# Fitting a minibinder to a flavin reductase

A binder for this flavin reductase from Micromonosporaceae faces a mixed chemical problem. The helices and loops of the site set aromatic and aliphatic side chains among histidines, hydroxyl groups and charges. Covering the nonpolar surface displaces water, but any polar group buried along the way needs a new partner, and every side chain must fit the space available.

Target sequence: MQSGHEPVRPKWNCRECGLEWPCEYARRELTADFVRFPTSFAIYMAHCYSQALHDSPSLEALPPDLWTRFMGWLPRS

Starting binder, 92 residues: SLADRVELPVLSREELLARLSALKEVLPKGDPDADLFAEAVERGNEVNLEQKENPGLSYQEAAERLIDEDSPEYRAHLAAIDRQIERWKARQ

Predicted structure:
Amino acid sequence: MQSGHEPVRPKWNCRECGLEWPCEYARRELTADFVRFPTSFAIYMAHCYSQALHDSPSLEALPPDLWTRFMGWLPRS
Amino acid sequence: SLADRVELPVLSREELLARLSALKEVLPKGDPDADLFAEAVERGNEVNLEQKENPGLSYQEAAERLIDEDSPEYRAHLAAIDRQIERWKARQ
Repeated sequence: MQSGHEPVRPKWNCRECGLEWPCEYARRELTADFVRFPTSFAIYMAHCYSQALHDSPSLEALPPDLWTRFMGWLPRS
Repeated sequence: SLADRVELPVLSREELLARLSALKEVLPKGDPDADLFAEAVERGNEVNLEQKENPGLSYQEAAERLIDEDSPEYRAHLAAIDRQIERWKARQ
């Protein structure tokens, strides 16, 4: 069975391409899935961010761009 | 869908509060939209709970039950996140 572009926890790299999730393919697929549902999309990504934050080894070692990585690419309202 | 393949556990109330406390530590101090972002995280947990209680629902189907995209309250959530994104970009 071929894997898609979902994240692998706890590092949240993309299963398929190995890049930081959401990778470009994940961003395209999620955007299409939520095209009529921008609030649900933002809520979904906020929830993913919260889980990635929890999966991080410590708050002191947190990459400073984690929030923008998950939230900053979202299509404008 | 891809949204359903992301592992997002359903959190207990205690676990959720711990997550929200950690979130306050990492958001910019005095962010006027921090409470709305925390509410967005809570709503995401509720969508996952709806899926658990109703096996077979996709994330979008569960979200449609709980999130009224046309309501002023949920439009306020989207606006708050847009403002946060603009503030974070301005910090870069």

All structures and effects described here come from computation, and none has been confirmed by experiment. Each step mutates the incumbent, the best design so far, and is judged against it. Mutations always refer to the binder.

## Helix 3 and the following loop

The first step, Glu64Leu in helix 3, is predicted to bind worse. Both glutamate and leucine lie against target Phe37, so the more hydrophobic side chain finds no new partner. Elsewhere, binder Asp82 loses its hydrogen bond to target Ser77, while binder Arg5 gains a salt bridge to target Glu29. The local contacts do not explain the decline, and Glu64 stays.

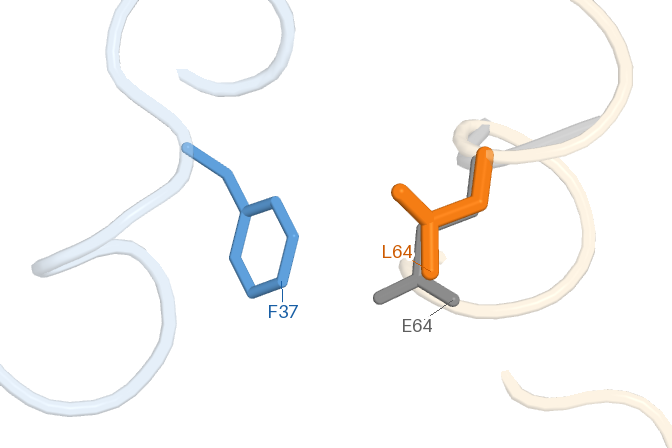
Glu64Leu beside target Phe37, with the old side chain in gray, the new one in orange and target residues in blue. In every panel, a dashed line is a polar contact in that particular model; the text goes by what most predictions agree on, which may be fewer bonds.

With Glu69Arg, in the loop after helix 3, predicted affinity is much lower. The glutamate rests against target Phe37 and Thr39 and hydrogen-bonds to both the backbone and side chains of target Thr39 and Ser40. Arginine gives up all of this and only grazes target Arg36. A carboxylate is well suited to accepting hydrogen bonds from amides and hydroxyls at the start of a helix, and a positively charged donor probably cannot take its place.

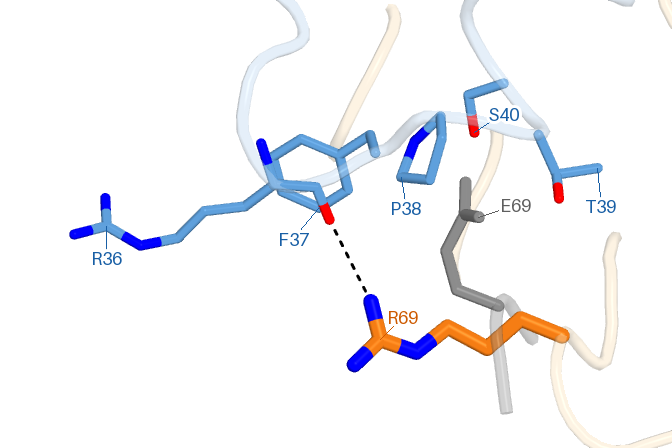
Glu69Arg with target Arg36, Phe37, Pro38, Thr39 and Ser40.

## The face around target His47

Asn45His, in helix 2, is computed to be favorable and becomes the incumbent. Both side chains make only glancing contact with target His47. Some interactions elsewhere even disappear, including the hydrogen bond from binder Arg19 to target His54. The contacts give no clear reason for the gain, but His45 is carried forward.

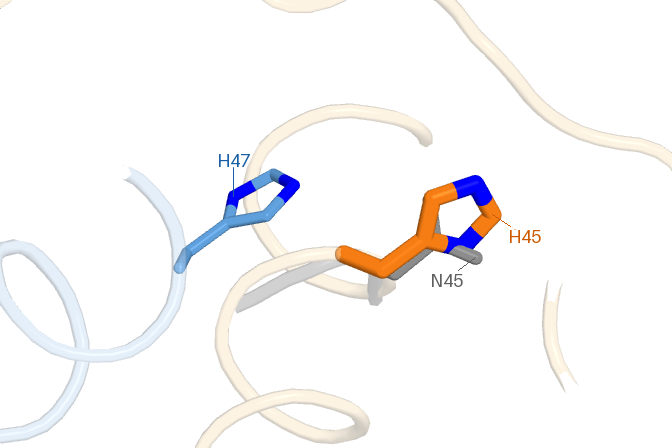
Asn45His near target His47.

The pair Leu23Asp/Val41Tyr is predicted to bind far worse. In helix 1, Leu23 only brushes target Ser50 and Leu53, whereas aspartate hydrogen-bonds to target Tyr49. In helix 2, Val41 sits against target Ala46 and Ser50, whereas tyrosine meets target His47 and Ser50. Binder Val26 also shifts from target Leu53 and Leu62 to Tyr49 and Trp67. The large ring may displace the helices, or the new charge may be costly to bury; this step cannot separate the two.

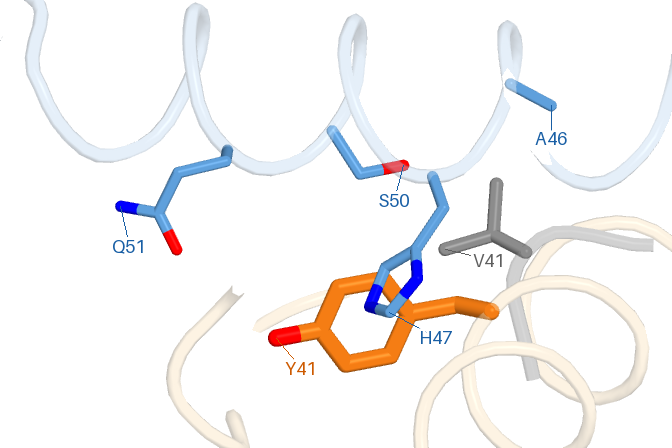
Val41Tyr with target Ala46, His47, Ser50 and Gln51.

Arg19Leu/Ile67Val leaves predicted affinity essentially unchanged, so the incumbent stands. Arg19, in helix 1, hydrogen-bonds to target Gln51 and leans on target His54. Leucine gives up the bond but lies along target Ser50, Leu53 and His54. At loop position 67, valine keeps isoleucine's contact with target Ile43 and exchanges target Ser40 for Thr39. Added nonpolar contact may offset the lost hydrogen bond, although the individual effects are unknown.

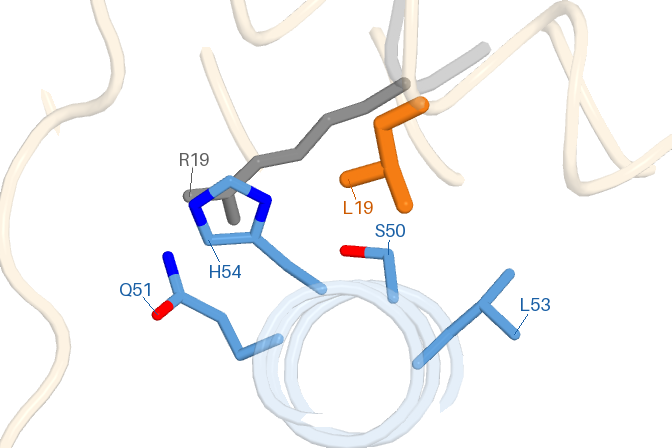
Arg19Leu with target Ser50, Gln51, Leu53 and His54.

Gly44Leu, in helix 2, is computed to be strongly unfavorable. The glycine backbone hydrogen-bonds to target His47. Leucine replaces that bond with side-chain contacts to target Ile43 and His47, while binder Val41 loses target Ala46 and binder Val26 loses target Leu53 and Leu62. The likely explanation is that glycine permits a close approach of the helices, which a bulky side chain prevents.

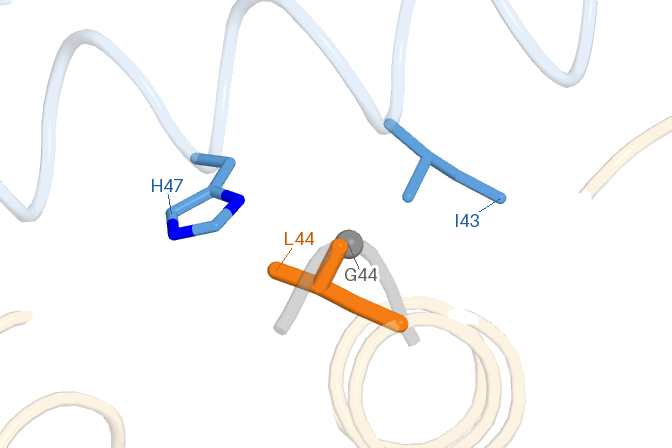
Gly44Leu with target Ile43 and His47.

## The N-terminal segment

Ser1Met is predicted to bind worse. Serine scarcely reaches target Asp33, whereas methionine lies against target Asp33 and Phe34, and the backbone of binder Leu2 gains a hydrogen bond to that aspartate. These additions do not account for the result, and they show that a design with more contacts can still fare worse. Ser1 is retained.

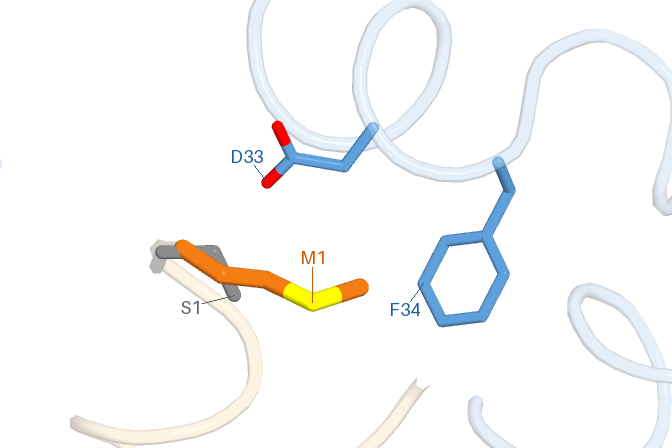
Ser1Met with target Asp33 and Phe34.

Predicted affinity is also lower for Leu8Gln/Ile67Asn. Leu8, in the N-terminal loop, nestles against target His47, Cys48 and Gln51, but glutamine keeps only His47. Ile67 covers target Ser40 and Ile43, whereas asparagine has no persistent partner. Both mutations put a polar amide where a hydrocarbon covered the target, which plausibly weakens the packing, though neither can be blamed alone.

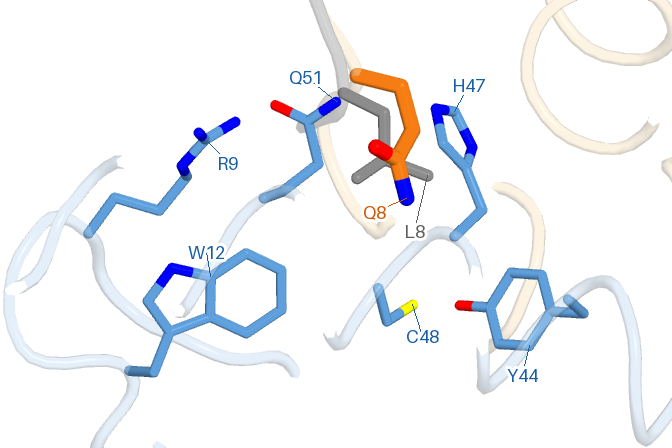
Leu8Gln with target Arg9, Trp12, Tyr44, His47, Cys48 and Gln51.

Leu8Val is computed to be about neutral and is not adopted. The shorter valine loses target Cys48 but still reaches target His47 and Gln51. Nearby, binder Glu7 gains a backbone hydrogen bond to target Arg9, and binder Ala3 loses one to target Tyr44. The cysteine contact thus appears dispensable. Together with the previous step, this suggests that nonpolar character may matter more than length at position 8.

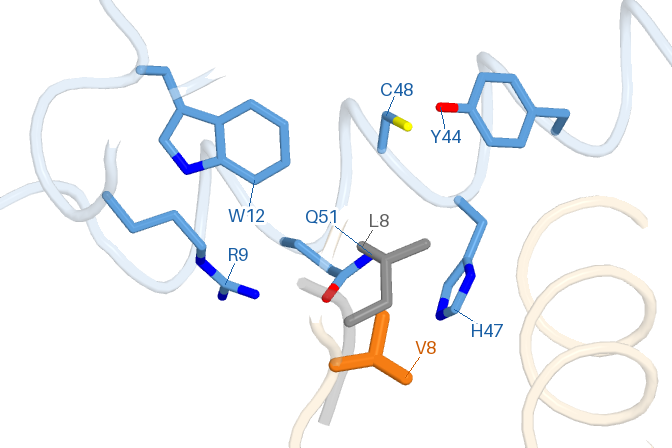
Leu8Val with target Arg9, Trp12, Tyr44, His47, Cys48 and Gln51.

## Helices 2 and 4 against target Ala46 and Trp67

Val41Ile is predicted to bind much worse. Isoleucine adds just one methylene group and touches the same target residues, Ala46 and Ser50, so the local contacts reveal little. However, binder Phe37, one helical turn away, loses its contact with target Met71. The space at position 41 may be so tight that even a small enlargement disturbs the neighbors.

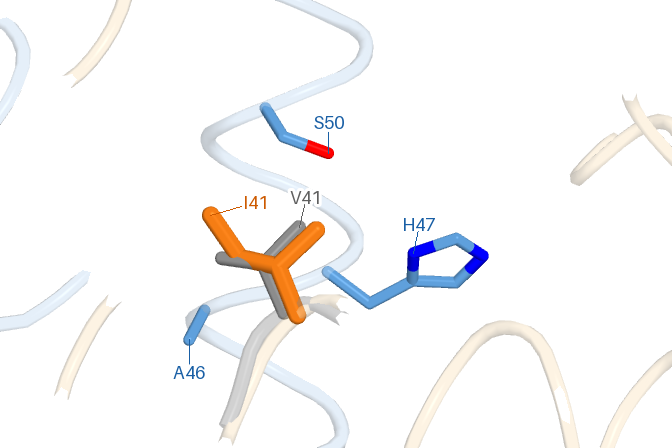
Val41Ile with target Ala46, His47 and Ser50.

Val41Met likewise gives far lower predicted affinity. Methionine keeps target Ser50 but moves from target Ala46 to His47, as tyrosine did, and binder Val26 again loses target Leu62. Branched, flexible and aromatic replacements have now all fared badly, the last alongside a second mutation. All are larger than valine, which points to a size limit, and Val41 stays.

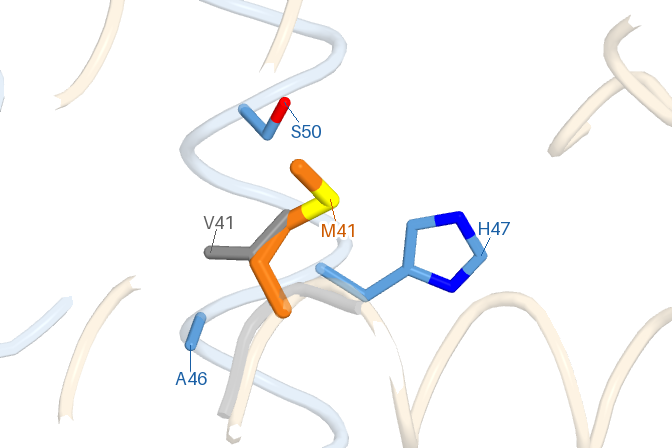
Val41Met with target Ala46, His47 and Ser50.

In helix 4, Gln84Tyr is computed to be highly unfavorable. Glutamine and tyrosine both lie against target Trp67, and pairing two aromatic rings might seem attractive. Yet binder Ile81 loses target Met71, and binder Ile85 loses target Gly72. The rigid ring probably unsettles the way this helix sits, at the expense of the residues around it.

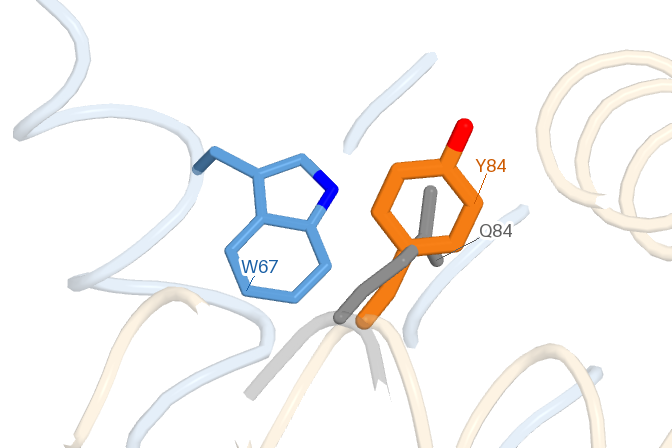
Gln84Tyr beside target Trp67.

## The rim near target Asp33, Leu59 and Arg76

Gln60Tyr/His77Ile is predicted to bind better and becomes the incumbent. In helix 3, Gln60 contacts target Phe34 and Phe37. Tyrosine keeps Phe34 and gives up Phe37, but lies against target Asp33 and hydrogen-bonds to it. A ring bearing a hydroxyl suits this meeting of aromatic and acidic groups. In helix 4, His77 has no lasting partner, and isoleucine just reaches target Ile43. Binder Asn48 also gains a hydrogen bond to target His47. The credit cannot be divided between the mutations, and both are carried forward.

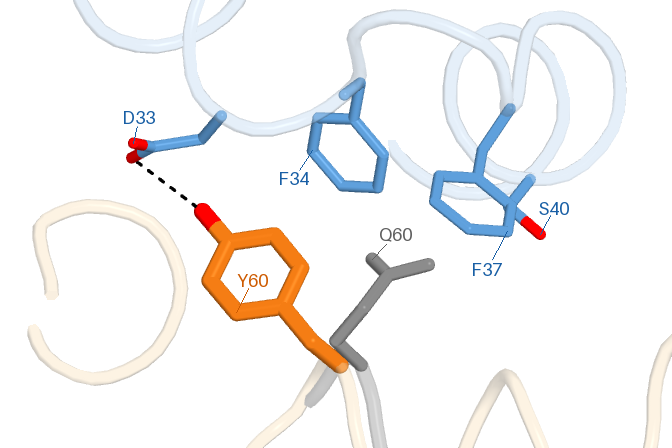
Gln60Tyr with target Asp33, Phe34, Phe37 and Ser40.

Ala22Val/Glu42Arg makes no appreciable difference to predicted affinity and is set aside. In helix 1, valine reaches target Leu59, where alanine had no regular partner. Position 42, in helix 2, stays clear of the target with either charge. The new hydrophobic contact may be too peripheral to matter.

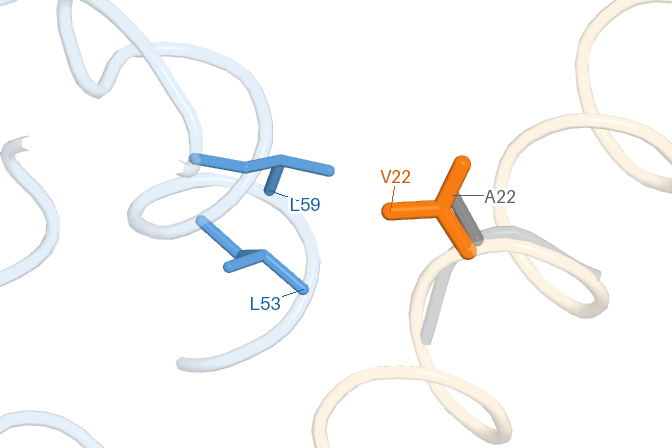
Ala22Val with target Leu53 and Leu59.

Asp82Gln/Lys89Glu, both in helix 4, is predicted to bind about as well as the incumbent, which stays. Glutamate replaces a lysine lying close to the similarly charged target Arg76 and forms a salt bridge with that arginine. Meanwhile, position 82 trades its own bridge to Arg76 for a hydrogen bond to target Ser77, and binder Glu86 loses its bridge too. The arginine seems to change partners without net benefit.

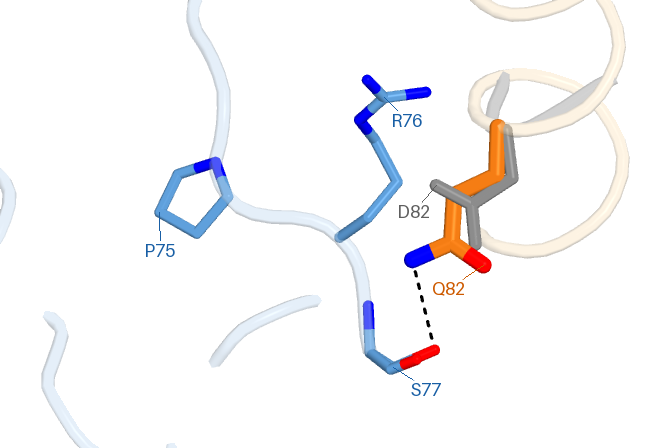
Asp82Gln with target Pro75, Arg76 and Ser77.

Ala22Val/Lys89Glu is also computed to be roughly neutral and is not kept. Val22 again meets target Leu59, and Glu89 again pairs with target Arg76 in place of the potentially repulsive lysine. Although binder Asp82 is now retained, it loses its bridge to Arg76, suggesting that the carboxylates compete for one arginine.

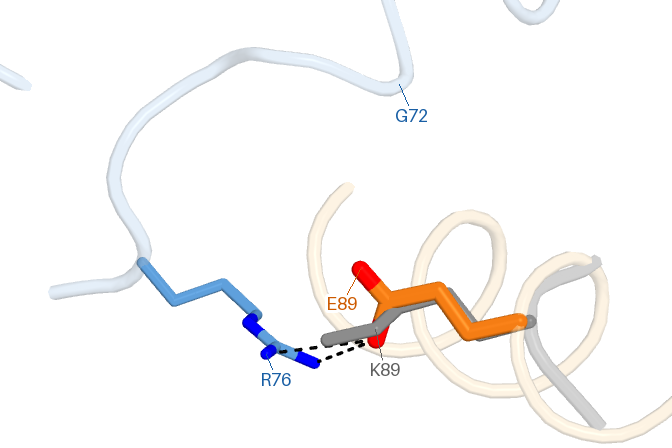
Lys89Glu with target Gly72 and Arg76.

## What the target wants

The best design overall carries Asn45His/Gln60Tyr/His77Ile. It is predicted to bind far better than the starting design, and its interface is modelled with confidence.

Final binder: SLADRVELPVLSREELLARLSALKEVLPKGDPDADLFAEAVERGHEVNLEQKENPGLSYYEAAERLIDEDSPEYRAILAAIDRQIERWKARQ

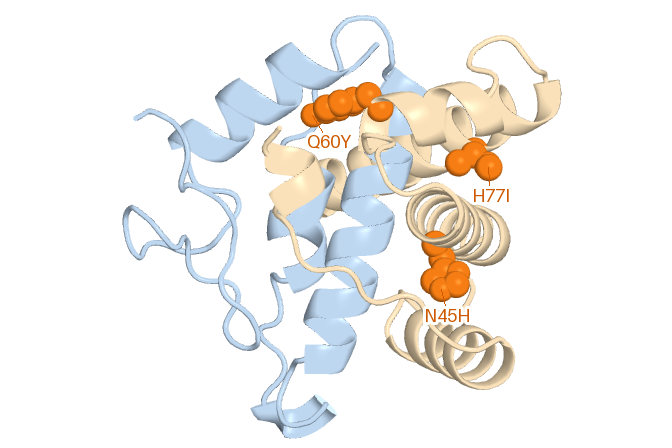
The whole final complex, with the target in pale blue, the binder in pale orange and the side chains that differ from the start as orange spheres.

The predictions favor a close fit along binder helix 2, with glycine at 44 bonding to target His47 and a side chain no larger than valine at 41 against target Ala46 and Ser50. They also favor the carboxylate of binder Glu69 facing target Thr39 and Ser40, and glutamine over tyrosine at 84 beside target Trp67. Binder Phe37, Ile81, Ile85 and Trp88, which were not varied, cover the nonpolar patch around target Trp67 and Met71 in the model.

Aliphatic side chains appear to suit binder positions 8 and 67, with some latitude in size. Histidine is favored at 45, for unclear reasons, as is Tyr60 against target Asp33 and Phe34 in combination with Ile77.

The predictions argue against added bulk at binder positions 41, 44 and 84, arginine at 69, methionine at 1, leucine at 64, and polar amides at 8 and 67 together. Reaching for target Leu59 or rearranging the charges around target Arg76 brings no computed gain in the combinations tried.